The target is a HIRAN domain-containing protein from Amphimedon queenslandica.

Target sequence: MAERSQKKERFTLTSVIRGHHVYKRIWTPYMNEKLTATPAEDNPFDKYAVAVMKNEDIVGHIPRKLAKVSWHFIKRGGEIKITVTGKRQKGLGLEVPCEYVFVGSKHMIGKLRNLSLTTIDL

Starting nanobody (VHH), numbered sequentially along the chain: EVQLVESGGGLVQPGGSLTLSCAASGSTISTAVMAWYRQAPGKKRELVAGITGDGGTRYMDSVKGRFTISRDNAKNSVYLQMNSLRAEDTAVYYCAAVYLSADLDYYWGQGTLVTVSS

Computed backbone of the complex, before any changes:
């Protein structure tokens, strides 16, 4: 019995990796470094926290405005890949510029695209 | 750091058309959410239209069907085609590159004035 193959689509957002000041002792970011994301289910301050991973180490978090949608995206079988695009910078603590590449179904990507357009209202 | 320069504003009669351009330099905008905002005298700046890196769009209700946002990533540019212009569209129009961080970083152009008047 053959199962229907599901084509994956990609959607990329320019953003930052949050919380670098917590992890700067164990991680020095470099240009084009590739990282992954996983839900951080034990975070008492943000139940939808999504950790940025270098191998098995947490090196930061997805920003809070993207966290809930990213959490659900992963839980529904999506994947988030990260590419470092700049030097560490000031923000709420130290931040590291990056691109988040969301890989998932057309439907999941469509919802994410629409969210990115509603968050830019002033 | 990205720099944005708008052009194409001017005086136009009601019912007329105008194309605004926004040229980016200093950084590629290919994965940024790009948008046009406007500010009329005595009003707050408001979102007119937005476009994602892959071409998804959103419009404020009063411009749907009349305005079209587009991007040309090879030219590192964003456009706003404005048709069926009305007096209420008179405003300074701003291009912005929007980075979705915790504090939302907006990088603004200088603005270009659109006046719709007989």
């Amino acid at each position: 019995m053959a199962e229907r193959s599901q084509k994956k689509e990609r959607f990329t957002l320019t953003s930052v990796i949050r919380g670098h000041h917590v992890y700067k002792r164990i991680w020095t970011p470099y240009m084009n470094e590739k990282l992954t994301a996983t839900p951080a289910e034990d975070n008492p301050f943000d139940k939808y926290a999504v950790a940025v991973m270098k191998n098995e180490d947490i090196v930061g978090h997805i920003p809070r405005k993207l966290a809930k949608v990213s959490w659900h995206f992963i839980k529904r079988g999506g994947e988030i890949k990260i590419t470092v695009t700049g030097k560490r910078q000031k923000g709420l603590g130290l931040e590291v510029p990056c691109e988040y590449v969301f890989v998932g179904s057309k439907h999941m990507i469509g919802k994410l695209r629409n969210l990115s357009l509603t968050t830019i209202d002033l | 750091e990205v720099q944005l320069v708008e052009s194409g504003g001017g005086l136009v009669q009601p019912g007329g058309s105008l194309t605004l351009s926004c040229a980016a330099s200093g950084s590629t905008i290919s994965t940024a959410v790009m948008a046009w905002y406007r500010q009329a005298p005595g009003k707050k700046r408001e979102l007119v239209a937005g476009i994602t890196g892959d071409g998804g769009t959103r419009y404020m209700d009063s411009v749907k069907g009349r305005f079209t946002i587009s991007r040309d990533n090879a030219k590192n540019s964003v456009y706003l085609q404005m048709n069926s212009l009305r007096a209420e569209d008179t405003a300074v129009y701003y291009c912005a590159a929007v980075y979705l961080s915790a504090d939302l970083d907006y990088y603004w152009g200088q603005g270009t004035l659109v006046t719709v008047s007989s």

All structures and binding outcomes here are computed predictions, and none comes from an assay.

With L100A installed in CDR3, the nanobody is predicted to be a far inferior binder. L100 rests against the target's L13 and S116, and its backbone hydrogen-bonds to target S15. With alanine, no reliable binding geometry emerges, probably because a methyl group covers too little of this surface. The starting design remains the reference.

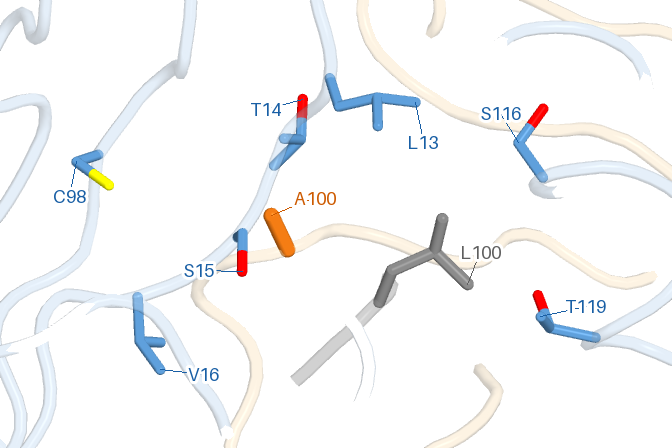
L100A laid onto the earlier pose near target L13, S15 and S116, with the old side chain gray, the new one orange and target residues blue. Only one of the repeated predictions is pictured each time, with dashes for its possible hydrogen bonds; the text follows the consensus of the predictions, so the two can differ.

Two mutations are made together, G56A in CDR2 and L100F in CDR3, and the predicted outcome is a large improvement. F100 keeps the leucine's contacts, reaches target L66 and T119, and adds a main-chain hydrogen bond with target T14. A56 settles against target R113, which glycine only grazes. Elsewhere, binder L104 gains target T119, while binder R58 loses its hydrogen bond to the target's L117 backbone. The aromatic ring plausibly fills a hydrophobic patch more completely, though the mutations cannot be credited separately. This variant becomes the reference.

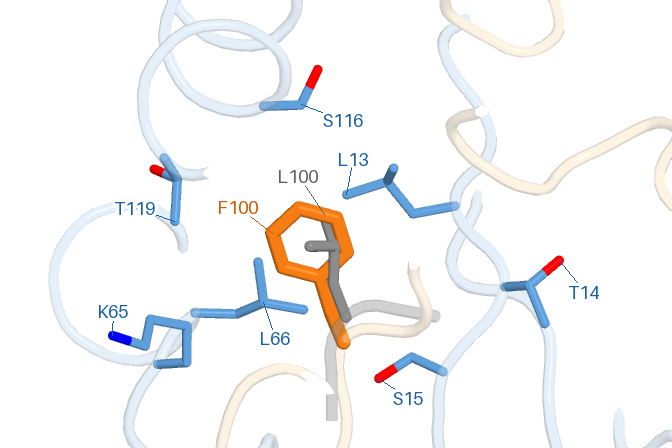
L100F among target L13, T14, L66, S116 and T119.

With G53S in CDR2 and S101G in CDR3, the binder's modelled hold on the target stays about the same. S53 hydrogen-bonds to the backbone of target T12, where glycine has no lasting contact. G101 only brushes target V16 and P63, giving up serine's packing against V16, and binder R58 loses its salt bridge to target D121. Gains and losses may cancel, and the reference is unchanged.

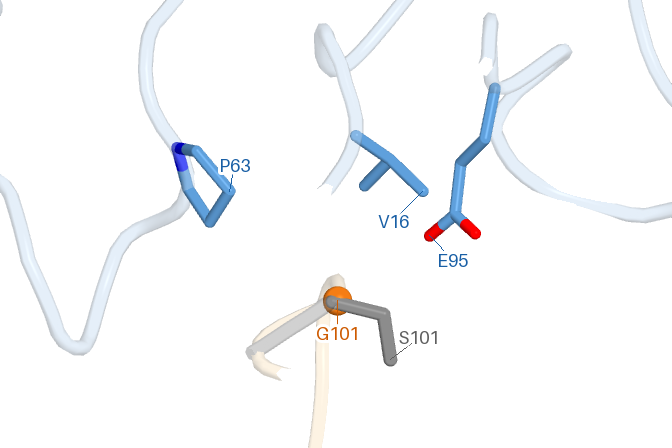
S101G beside target V16, P63 and E95.

In silico, the affinity of the variant with T31G in CDR1 and Y106W in CDR3 improves over the reference. T31 touches target T12 and hydrogen-bonds to target T14 and E99, whereas G31 pairs with T14 backbone to backbone. W106 trades tyrosine's hydrogen bond to the target's I120 backbone for packing against I120, and keeps target L122. Binder V33 gains target S116 and binder R58 regains its bond to target L117, while the binder's L47, R58 and V98 lose some packing. Either a closer approach to the target strand or a broader aromatic face could explain the gain. Both mutations are carried forward.

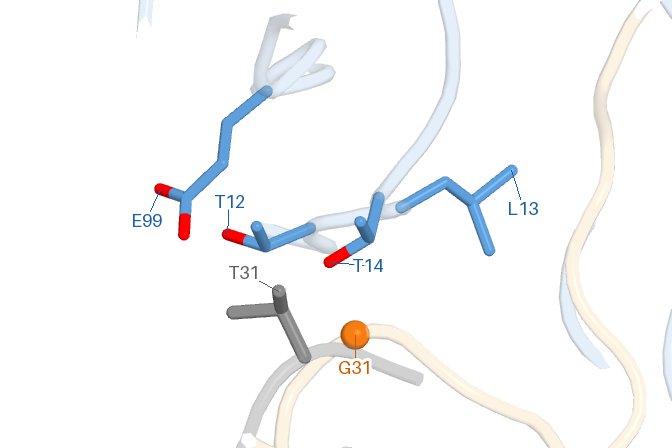
T31G next to target T12, L13, T14 and E99.

Variant G31S is predicted to behave as a compromised binder. Serine keeps the main-chain pairing with target T14, adds packing against target T12 and E99, and hydrogen-bonds to E99. The binder's L47, R58 and V98 recover their packing, but its V33 loses target S116 and its F100 loses target T119. Even a small side chain here may alter how the binder sits, at a cost that the added contacts do not repay. G31 stays.

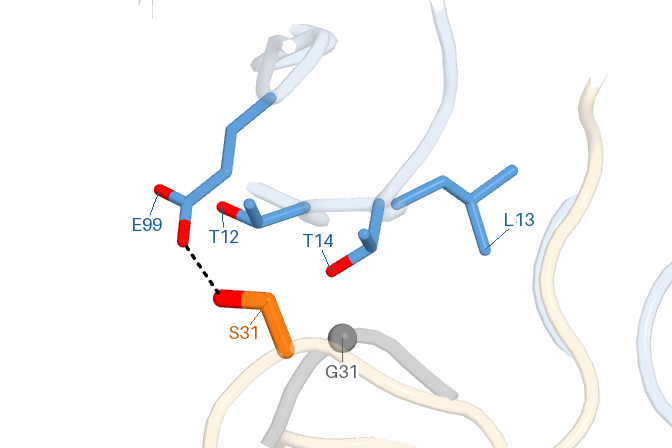
G31S next to target T12, T14 and E99.

With L104Y installed in CDR3, the model gives a far inferior binder. Leucine lies against target T119, and tyrosine retains that contact while adding target K65. Binder F100 also gains a main-chain bond with target T14, and binder W106 reaches T119. These contacts do not explain the decline, and the reference keeps L104.

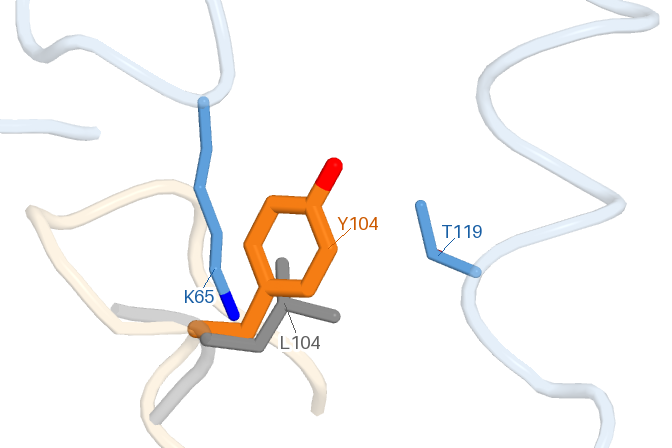
L104Y beside target K65 and T119.

The binder receives two reversions, G31T and F100L, and the computed outcome is a steep decline. In the reference, G31 pairs with target T14, and F100 contacts the target's L13, L66, S116 and T119. The variant cannot be placed on the target with confidence. This fits a preference for glycine at 31 and a ring at 100, but isolates neither. The starting design does dock with T31 and L100, so the other mutations present may matter too. Neither reversion is kept.

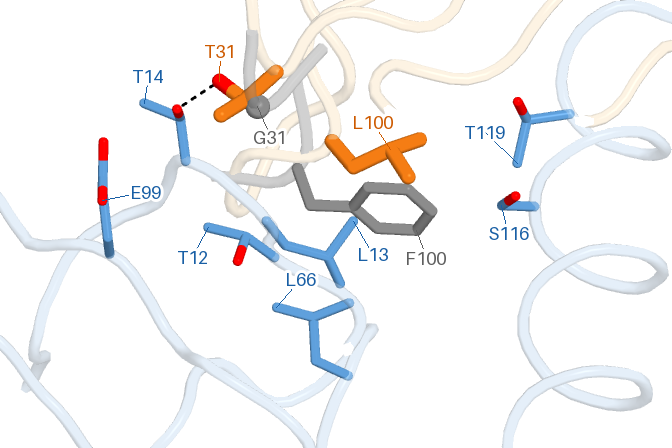
F100L and G31T with target T12, L13, T14, L66, S116 and T119.

When G31T and S101N are present, the binder's hold is expected to loosen. T31 touches target T12 and hydrogen-bonds to target T14, but lacks glycine's backbone pairing. N101 skims several target residues, including V16, against which serine packs. Binder V33 loses target S116 and binder R58 loses its bond to target L117, although the binder's L47, R58 and V98 regain packing. The resemblance to G31S suggests that position 31 contributes, without ruling out the asparagine. The reference stands.

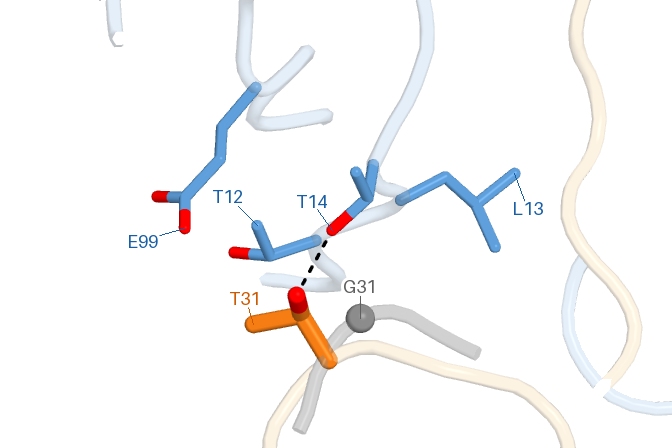
G31T next to target T12, T14 and E99.

In silico, the A35I variant's affinity falls far below that of the reference. A35, in CDR1, already touches target I120, and isoleucine leaves no dependable model of the complex. The likely reason is that a larger, branched side chain has no room, however well its chemistry matches the target's. A35 is retained.

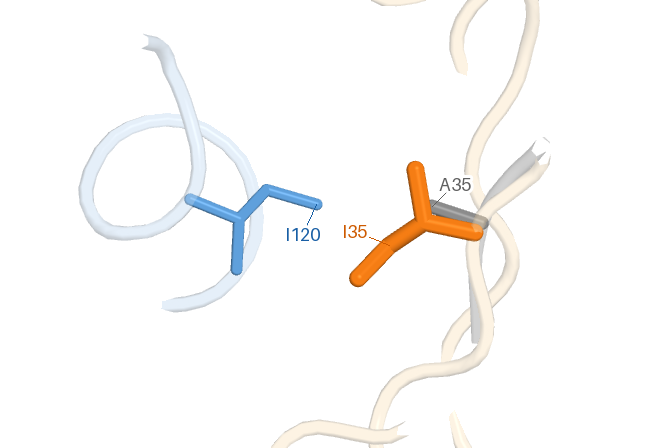
A35I beside target I120.

Variant G53S behaves as an improved binder in the prediction. Glycine makes no persistent contact, while serine hydrogen-bonds to the backbone of target T12 with no other contact changing. A small hydroxyl side chain appears well suited to reaching this strand without disturbing its neighbours. S53 joins the reference.

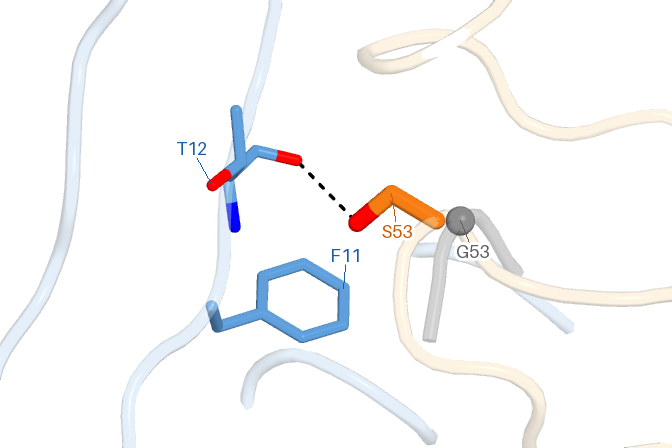
G53S beside target F11 and T12.

With S101G installed, the nanobody is predicted to be a superior binder. In this reference S101 only grazes the target's S15, V16 and P63, and glycine likewise just brushes V16 and P63. Binder F100 loses target S116 and binder L104 loses target K65, so the contacts do not account for the gain. Glycine may let CDR3 adopt a less strained shape. G101 is carried forward. G53S and S101G are neutral as a pair before T31G and Y106W but help in succession afterwards, which suggests that their value depends on the surrounding sequence.

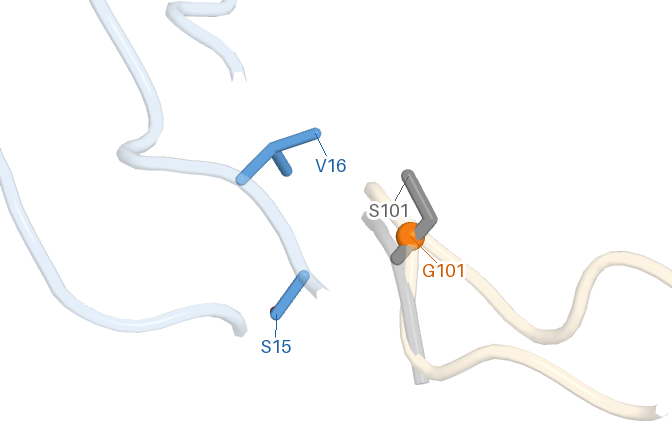
S101G beside target S15 and V16.

The mutation V33Y is made in CDR1, and the outcome for predicted binding is a large decline. Valine fits against the target's S116 and I120, while the tyrosine variant finds no convincing placement. A long aromatic side chain probably crowds the target helix at a spot that a compact one already fills. V33 stays.

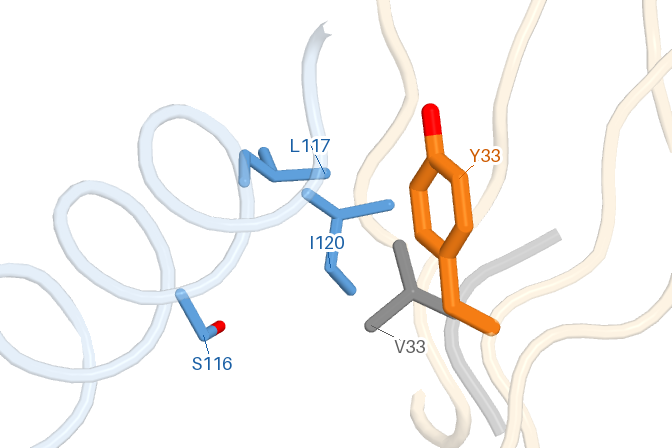
V33Y near target S116, L117 and I120.

With G31D present, the binder's modelled hold loosens sharply. Glycine's backbone pairing with target T14 gives way to a complex too uncertain to interpret. Aspartate adds bulk where even serine is disfavored, and its charge may also be repelled by the target's nearby E99. The reference keeps G31.

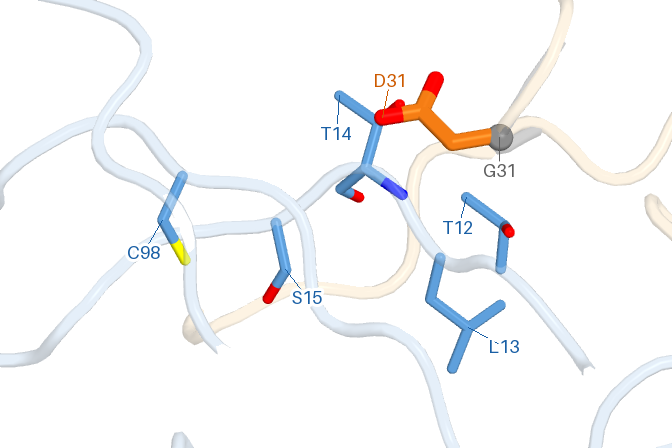
G31D laid onto the earlier pose, near target T12, L13, T14 and S15.

The S53I variant's computed affinity declines greatly relative to the reference. Isoleucine has no hydroxyl to replace serine's hydrogen bond to the target's T12 backbone, and no trustworthy bound arrangement appears. Since glycine also lacks that bond and still docks, branched bulk against the strand is the likelier problem. S53 is retained.

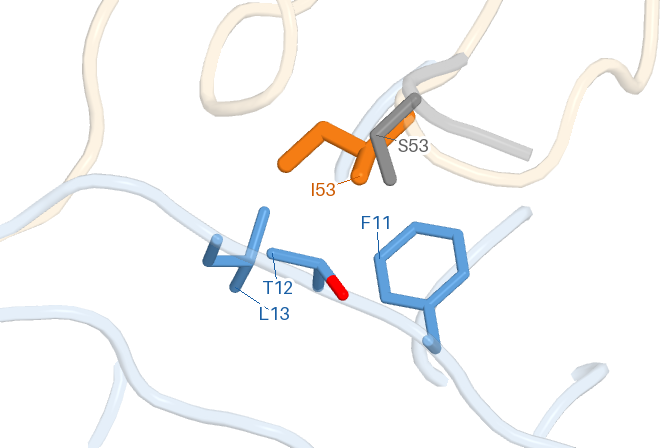
S53I laid onto the earlier pose, near target F11, T12 and L13.

Variant T52Y, in CDR2, is modelled as a severely compromised binder. Threonine nestles among the target's F11, R113 and L117, where strand and helix meet. With tyrosine the binder has no well-defined position on the target, presumably because the ring is too large for that junction. T52 stays.

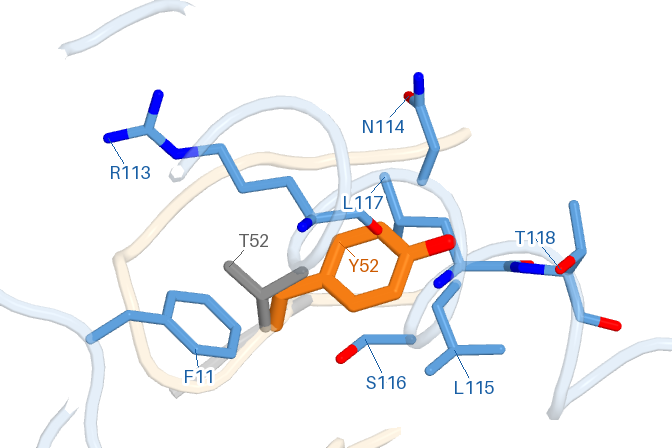
T52Y laid onto the earlier pose, near target F11, R113 and L117.

With D54W in CDR2 and L104Q in CDR3 installed, the prediction is a far inferior binder. W54 keeps aspartate's packing against target F11 and R113 and adds target L117, but forfeits the salt bridge to R113. Q104 loses leucine's contact with target T119 and finds no stable substitute. The whole binder shifts: its A32 meets target T14 and its L47 meets target L122, while its Y37 and R45 leave L122 and Y37 loses its bond to the target's I120 backbone. The lost charge pair, the lost hydrophobic contact or both could be responsible. Neither mutation is adopted.

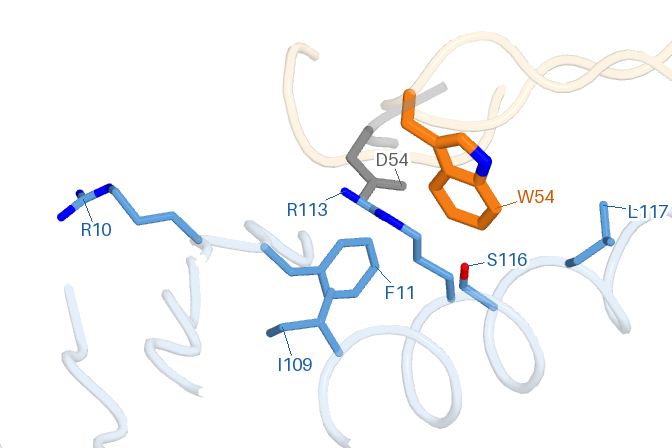
D54W near target F11, R113 and L117.

The best design overall carries T31G, G53S, G56A, L100F, S101G and Y106W. It is predicted to bind far better than the starting nanobody, with a confidently modelled interface.

Final sequence: EVQLVESGGGLVQPGGSLTLSCAASGSTISGAVMAWYRQAPGKKRELVAGITSDGATRYMDSVKGRFTISRDNAKNSVYLQMNSLRAEDTAVYYCAAVYFGADLDWYWGQGTLVTVSS

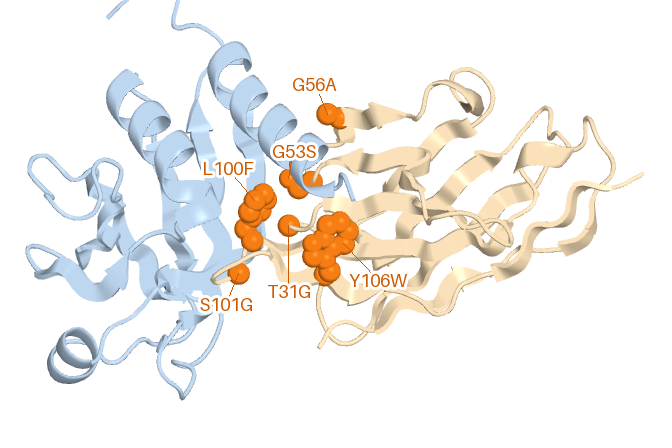
The final complex, with the target pale blue, the binder pale orange and side chains that differ from the start as orange spheres.

The predictions favor a binder that hydrogen-bonds along the target strand from T12 to S15 and packs against the helical stretch from R113 to I120. Along the strand, they favor small binder residues: glycine at 31 for backbone pairing with target T14, serine at 53 for the backbone of target T12, and, in this background, glycine at 101. Aromatic bulk appears to suit binder position 100, where phenylalanine finally contacts the target's L13, K65, L66, L115 and T119, and position 106, where tryptophan covers target I120 and L122. Neither of these, nor A56, is tested alone.

Around target R113, the favored binder has compact T52 and A56 and an acidic D54. Its R58 and D103 form further salt bridges with target D121 and K65 respectively, and its L104 lies against target T119. The binder's framework residues Y37, R45, L47 and W108 gather around target I120 and L122, though their tolerance for change is untested.

The predictions disfavor added bulk at binder positions 31, 33, 35 and 52, a branched hydrophobe at 53, truncation at 100, tyrosine at 104, and D54W combined with L104Q. Extra contacts alone are a poor guide on this target, since G31S and L104Y both add them at the mutated site and both weaken predicted binding.